Nanobody design against a DUF4258 domain-containing protein

The surface this nanobody covers is a patch of helix, strand and loop on a DUF4258 domain-containing protein from Corynebacterium, where charged side chains lie among aromatic and aliphatic ones. Every structure here, and every gain, loss or lack of change, is estimated by computation rather than measured.

Target sequence: MTSELVLTAHARRRMRQRGISQNEILQVLRDPETRFPGKSPGTTQYRKKLGNVICVVAVDDEYPWKIVTVFSVEEGF

Starting nanobody sequence: DVQLVESGGGVVQPGGSLRLSCVASGYTISTNNEGWYRQAPGKEREKVAHINLFGRTTYADSAKGRFTISRDESKNTVYLQMNSLRPEDTAAYYCRAIVPGLLSQYWGQGTLVTVSS

Backbone model:
């Protein structure tokens, strides 16, 4: 467990549902391939292909990193 | 090494203006979150302004309409333009960066702003 992340209850649920590990979240944040504004104001979505494309939504101005949600997509948007 | 160095503080009369600068090294500001915070003696540090990696800005209520955060990517510098300054703006002002690739936050040393007659 790393002290760099705060995982909301929703994010933890999504991690279980999608089989996304905390290590994958850190890999995405450390070296994202794409970034764009999150749906909620003040959030950003980070993406990286780690098998599937892993998508991480985090709050812009908080540290430790507050993870709002995570999901995965097959290649593409 | 990531470093943030603030400058531009000083003593100014009420109603005056100052422009604070924060020069970053060890990362590129266009890909990160930067903000300005301040701490008056005996008070907790508070957010003043923030700019995200897409250029969207937010301000504390106390700064709205008077302060403007911006950045110049060619100089790797974040600015805080402070207008219509009041005695209650007297504080140490700090630059902060949240750097995703380094999984960390970083603070500058601070620059002192004193607003008085």
């Amino acid at each position: 467990m790393t002290s760099e992340l705060v995982l909301t209850a929703h994010a933890r649920r999504r991690m279980r549902q999608r089989g996304i590990s905390q290590n994958e979240i850190l890999q995405v944040l450390r070296d994202p391939e794409t970034r764009f504004p999150g749906k909620s104001p003040g959030t950003t979505q980070y993406r990286k292909k780690l098998g599937n494309v892993i998508c991480v939504v985090a709050v812009d101005d908080e540290y430790p990193w507050k993870i709002v949600t995570v999901f995965s997509v097959e290649e593409g948007f | 090494d990531v470093q943030l160095v603030e400058s531009g503080g000083g003593v100014v009369q009420p109603g005056g203006s100052l422009r604070l600068s924060c020069v970053a090294s060890g990362y590129t500001i266009s890909t990160n979150n930067e903000g300005w915070y301040r701490q008056a003696p005996g008070k907790e540090r508070e957010k003043v302004a923030h700019i995200n990696l897409f250029g969207r800005t937010t301000y504390a209520d106390s700064a709205k309409g008077r302060f403007t955060i911006s950045r110049d990517e060619s100089k790797n510098t974040v600015y805080l333009q402070m207008n219509s300054l009041r005695p209650e703006d007297t504080a140490a002002y700090y630059c902060r960066a949240i750097v995703p690739g380094l999984l960390s936050q970083y603070w500058g040393q601070g620059t002192l702003v004193t607003v008085s007659s």

Residues are numbered sequentially along each chain, not by an antibody scheme. All mutations are in the nanobody, and each design is compared with its parent, the best design up to that point.

1. What does P100R do in CDR3, where the proline rests on the target's W65? It is expected to make little difference, so the parent stays. The arginine trades W65 for the target's P32 and comes near the target's positively charged R35, while the nanobody's R56 reaches the target's P41. Gains and costs may cancel.

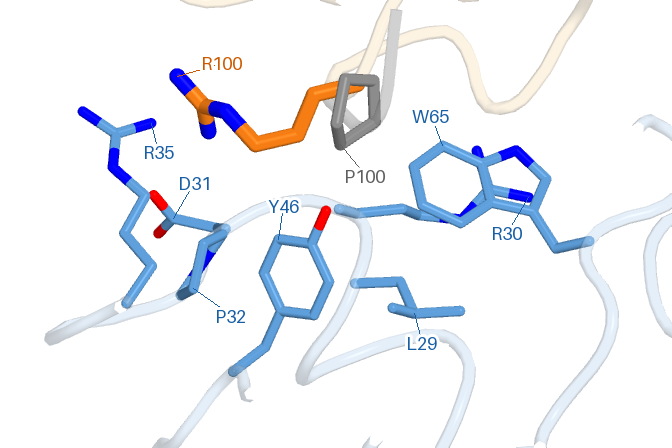
P100R near the target's P32, R35 and W65, with the old side chain gray, the new one orange and target residues blue. Each close-up shows one of several predicted models, with close polar atoms joined by dashes; the text counts only contacts that most of the models share.

2. How do T31K, F54R and R96I fare together? T31 grazes the target's R35, F54 lies against its R35, F36, P37 and T44, and R96 hydrogen-bonds to its D61 backbone. The set is expected to hurt and is dropped. No reliable pose emerges; lost contacts or new positive charges near R35 could be responsible.

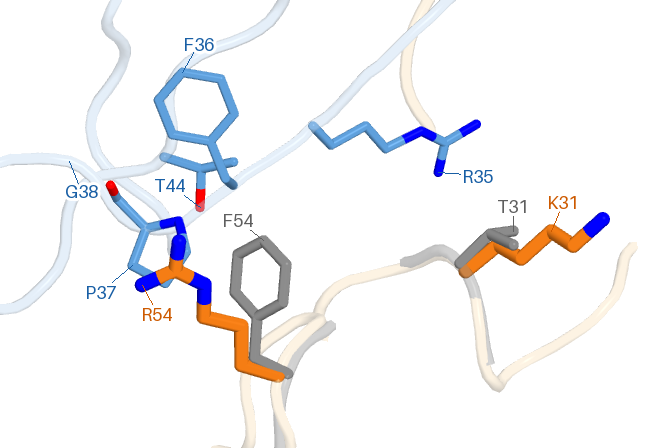
F54R and T31K, laid onto the parent's pose, beside the target's R35, F36, P37 and T44.

3. What about T31S, F54N and G101V, which replace F54's ring and two residues that only brush the target, T31 at R35 and G101 at L29 and R30? These are expected to hurt, and the model cannot place the nanobody with confidence. Losing the ring is a plausible cause, though three simultaneous mutations cannot establish that.

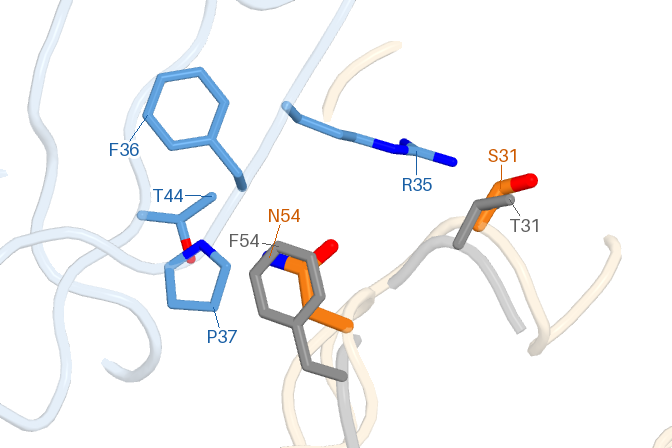
F54N and T31S with the target's R35, F36, P37 and T44.

4. Does I98L matter, given that this CDR3 isoleucine touches the target's D61, E62 and W65? No real change is expected, and the parent is retained. Leucine meets the target's D61 and Y63, while the nanobody's L103 picks up W65 and loses its backbone hydrogen bond to Y63. The two isomers seem to fill the space about equally well.

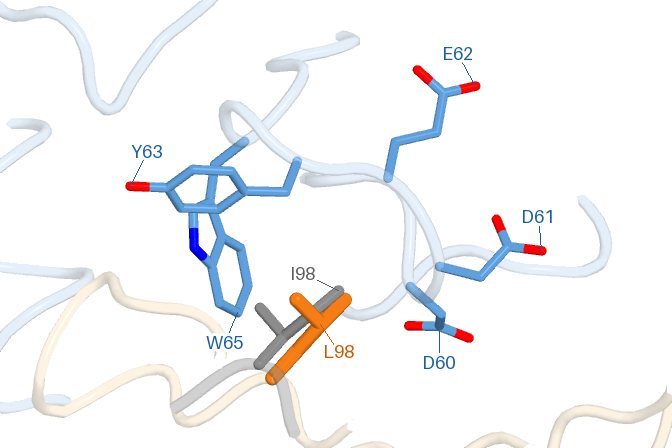
I98L among the target's D61, E62, Y63 and W65.

5. What happens when P100F puts a phenyl ring where proline meets the target's W65? The expected effect is neutral, so it is not adopted. The ring reaches the target's Y46 as well as W65, and the nanobody's L103 also gains W65. Extra packing here is apparently not enough.

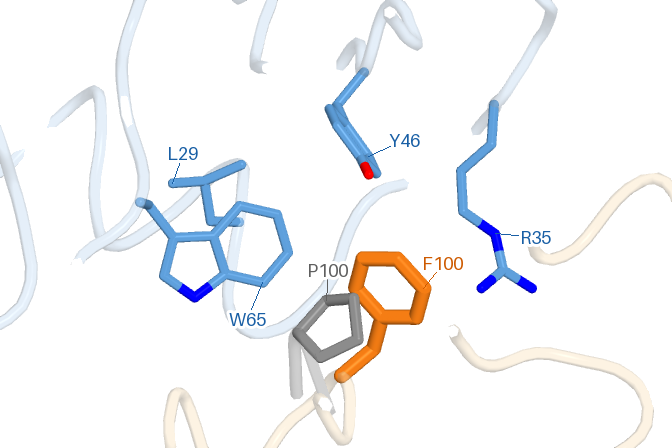
P100F beside the target's Y46 and W65.

6. How does the nanobody take N52F, G101A and S104H? N52 hydrogen-bonds to and rests against the target's D60, G101 skims its L29 and R30, and S104 skims its Y63 and W65. The combination is expected to hurt and is discarded, with no dependable pose. Phenylalanine cannot donate a hydrogen bond to D60, which makes N52F a suspect, though it is not tested alone.

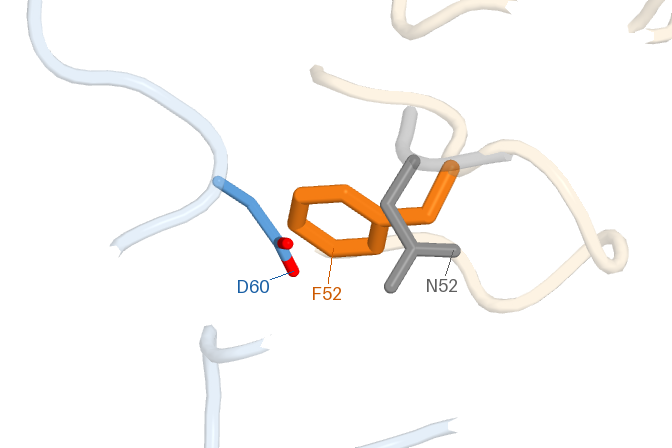
N52F next to the target's D60.

7. What follows from F54V alone, at the CDR2 ring that spans the target's R35, F36, P37 and T44? It is expected to hurt, so F54 stays. The pose again becomes uncertain, this time from a single mutation. Valine is hydrophobic but small, suggesting that this stretch of strand needs a broad, flat side chain.

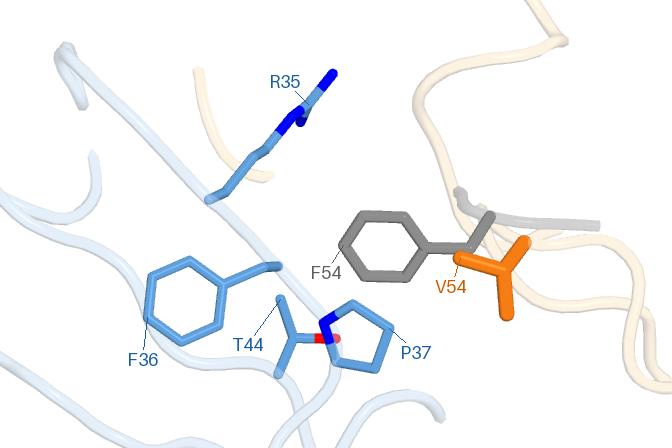
F54V facing the target's R35, F36, P37 and T44.

8. What is the effect of H50F, where the histidine sits against the target's D60 and D61? It is expected to help greatly, and this design becomes the parent. Phenylalanine touches the same two residues, while the nanobody's N33 loses its hydrogen bond and packing with D60 and its L103 leaves the target's L29. The contacts do not explain the gain; perhaps a nonpolar ring is easier to bury here.

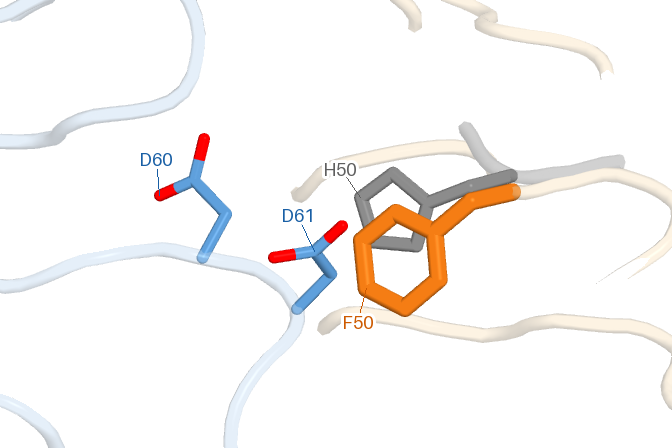
H50F against the target's D60 and D61.

9. How do E34M, F50H and I98L compare with the parent? E34 has no stable contact with the target, F50 lies on its D60 and D61, and I98 on its D61, E62 and W65. Together they are expected to hurt badly and are rejected. M34 makes no steady contact, H50 keeps the same partners, and L98 swaps E62 for Y63. The contacts lost in design 8 return, but L103's hydrogen bond to the target's Y63 goes. Undoing H50F is the likeliest cause, although E34M is not tested separately.

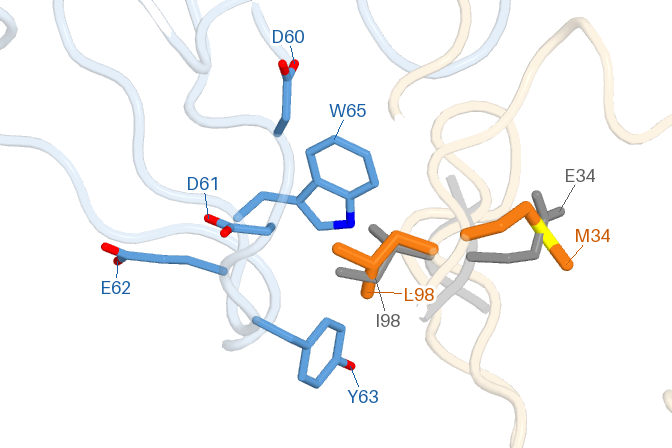
I98L and E34M, with the target's D60, D61, E62, Y63 and W65.

10. What does L53F do to the CDR2 leucine that touches the target's R35 and T44? It is expected to hurt severely, and leucine is kept. The ring holds R35 but loses T44, and the nanobody's P100 loses the target's Y46. Contacts gained elsewhere, by N33, R56 and L103 of the nanobody, do not compensate. A rigid, bulkier side chain probably fits poorly here.

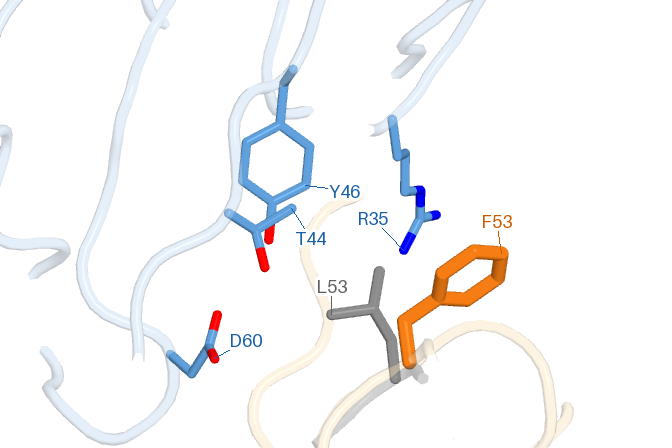
L53F near the target's R35, T44, Y46 and D60.

11. How does P100R behave in the F50 parent, where the proline touches the target's Y46 and W65? Here it is expected to help, and it is carried forward. Arginine keeps both aromatic partners, adds the target's L29 and P32, and hydrogen-bonds to the L29 backbone; the nanobody's N33 also regains its bond to D60. These gains seem to outweigh the like charge of the target's R35. The same mutation is neutral in design 1, so F50 may shift the fit enough to let arginine settle.

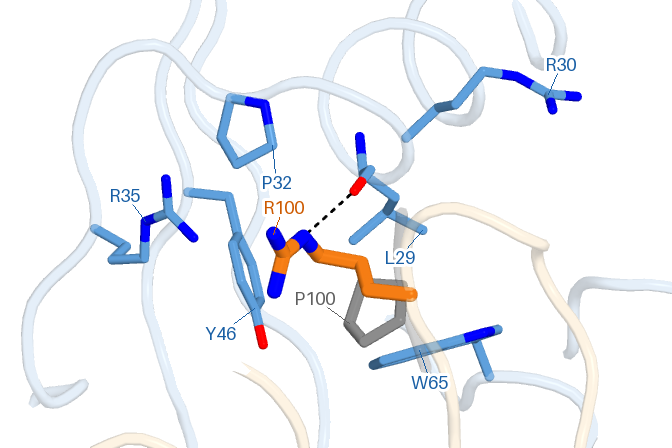
P100R among the target's L29, P32, R35, Y46 and W65.

12. What comes of T31N, I98L and S104M? T31 grazes the target's R35, I98 contacts its D61, E62, Y63 and W65, and S104 grazes its Y63. The trio is expected to help and forms the new parent. N31 remains marginal, L98 keeps all but E62, and M104 lightly touches the target's T2, Y63 and W65. The nanobody's L103 regains the target's L29 but loses its bond to Y63. Snugger hydrophobic packing by CDR3 is possible, but no single mutation can be credited.

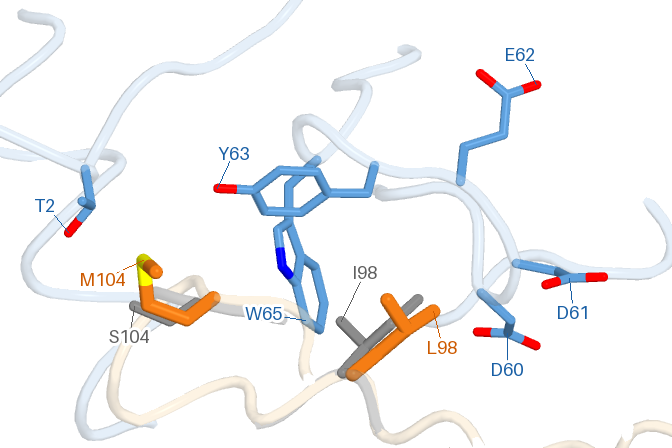
I98L and S104M near the target's T2, D61, Y63 and W65.

13. Does G101A alter anything, at a glycine that just reaches the target's R30? It is expected neither to help nor to hurt, and the parent stands. Alanine touches R30 just as lightly, so its methyl group probably has little to press against.

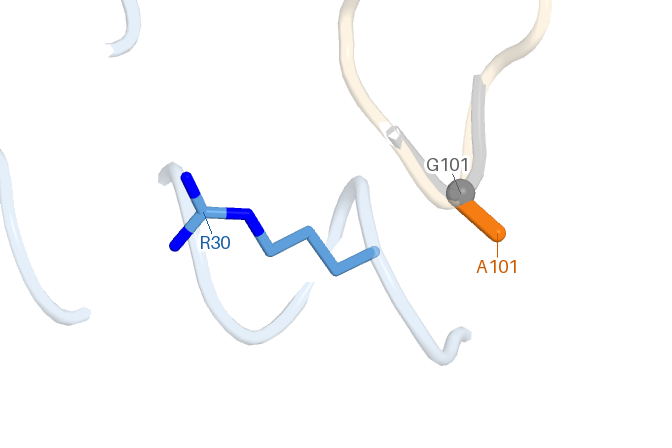
G101A beside the target's R30.

14. What if R100P restores proline, replacing an arginine that bonds to the target's L29 backbone and lies against L29, P32, Y46 and W65? The reversal is expected to hurt, so R100 remains. Proline keeps only W65, and the nanobody's L103 exchanges W65 for the target's L26. This supports the idea that arginine's reach and hydrogen bond matter once F50 is present.

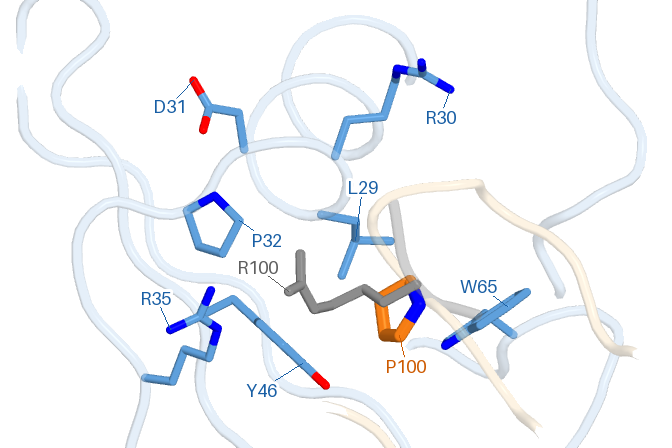
R100P with the target's L29, P32, R35, Y46 and W65.

15. What does N52Q do by lengthening the asparagine that hydrogen-bonds to the target's D60? It is expected to hurt a great deal and is dropped. No trustworthy pose is found, although the amide group survives. Together with design 6, this suggests that the site needs a hydrogen-bond donor of just the right length.

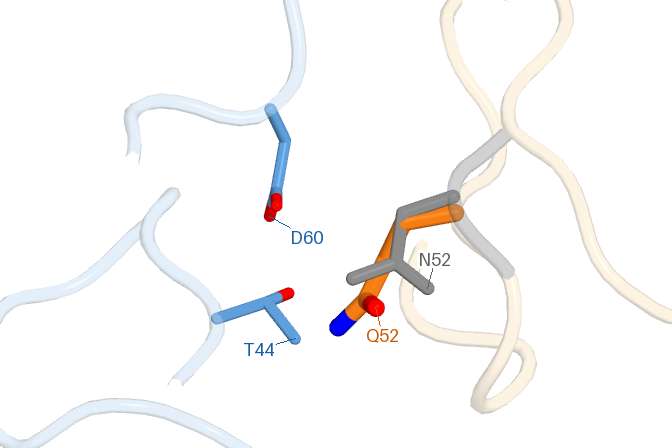
N52Q near the target's T44 and D60.

16. How does F50Y fare, adding a hydroxyl to the ring that rests on the target's D60 and D61? The addition is expected to hurt, and F50 is retained. Tyrosine touches the same residues, so the contacts offer no explanation. Since histidine also trails phenylalanine, a polar group on this ring may be costly to bury.

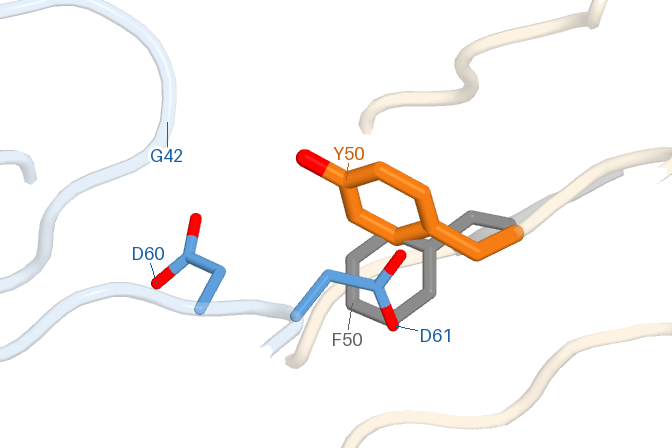
F50Y with the target's G42, D60 and D61.

17. What is the result of L53M, R96K and R100H? L53 touches the target's R35 and T44, R96 now forms a salt bridge with its D61, and R100 spans its L29, P32, Y46 and W65. These mutations are expected to hurt heavily and are not kept. M53 trades T44 for Y46, K96 hardly reaches D61 despite its charge, and H100 retains only Y46 and W65, without the backbone bond. Any of these losses could contribute.

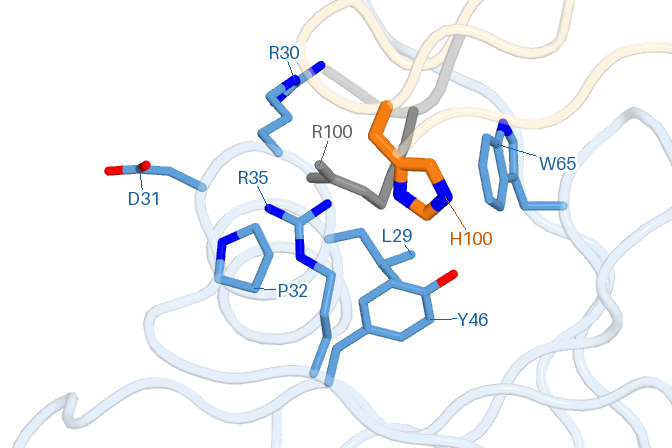
R100H among the target's L29, P32, R35, Y46 and W65.

18. What about N31T, E34Q and G101A, where N31 brushes the target's R35, E34 has no lasting contact and G101 brushes the target's R30? The design is expected to do about as well as the parent, which stays. All three positions remain peripheral, probably explaining the tolerance, and a new hydrogen bond from the nanobody's R100 to the R30 backbone brings no evident benefit.

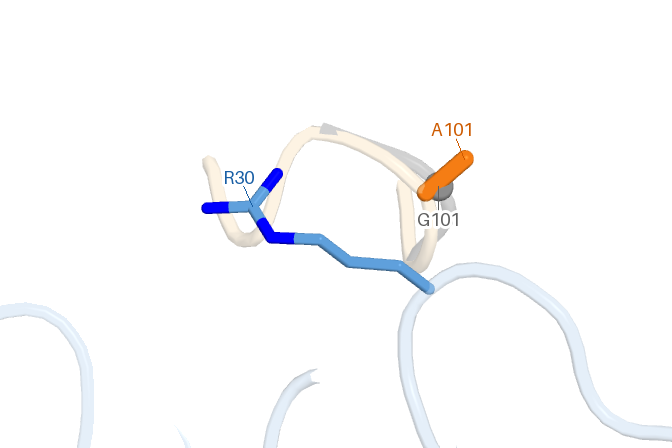
G101A next to the target's R30.

19. What does G101Y do, placing a large ring where glycine skims the target's R30? Little change is expected, and it is not taken up. Tyrosine still makes only slight contact with R30, while the nanobody's L103 gains the target's S3. The ring may point mostly into solvent.

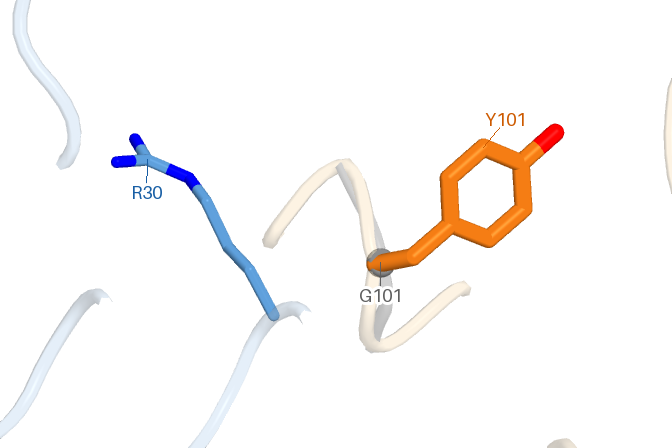
G101Y alongside the target's R30.

The best design overall is design 12, which carries T31N, H50F, I98L, P100R and S104M. It has a confidently modelled interface and is predicted to bind far better than the starting nanobody.

Final nanobody sequence: DVQLVESGGGVVQPGGSLRLSCVASGYTISNNNEGWYRQAPGKEREKVAFINLFGRTTYADSAKGRFTISRDESKNTVYLQMNSLRPEDTAAYYCRALVRGLLMQYWGQGTLVTVSS

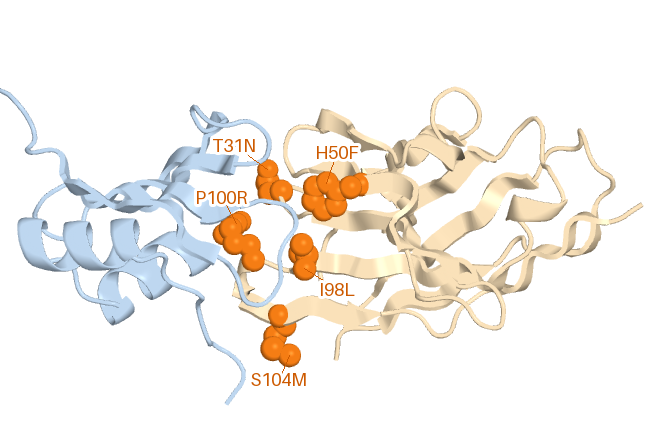
The whole final complex, with the target pale blue, the nanobody pale orange and side chains that differ from the start as orange spheres.

The predictions favor a binder that grips three parts of this target. At the target's acidic D60 and D61 loop, they favor phenylalanine at nanobody position 50 and a short hydrogen-bond donor, asparagine, at 52, with K47 and R96 supplying salt bridges to D61. On the target's strands at R35, F36, P37 and T44, they favor a broad ring at 54 beside leucine at 53. Around the target's L29, Y46, Y63 and W65, they favor aliphatic residues at 98 and 103 and, with F50 in place, an arginine at 100 that reaches the L29 backbone.

The predictions argue against polar rings at 50, a longer side chain at 52, phenylalanine at 53 and a small residue at 54. Replacing R96 also looks risky, though it is only tried alongside other mutations. Nanobody positions 31 and 101 lie at the edge of the interface and appear to offer little to gain.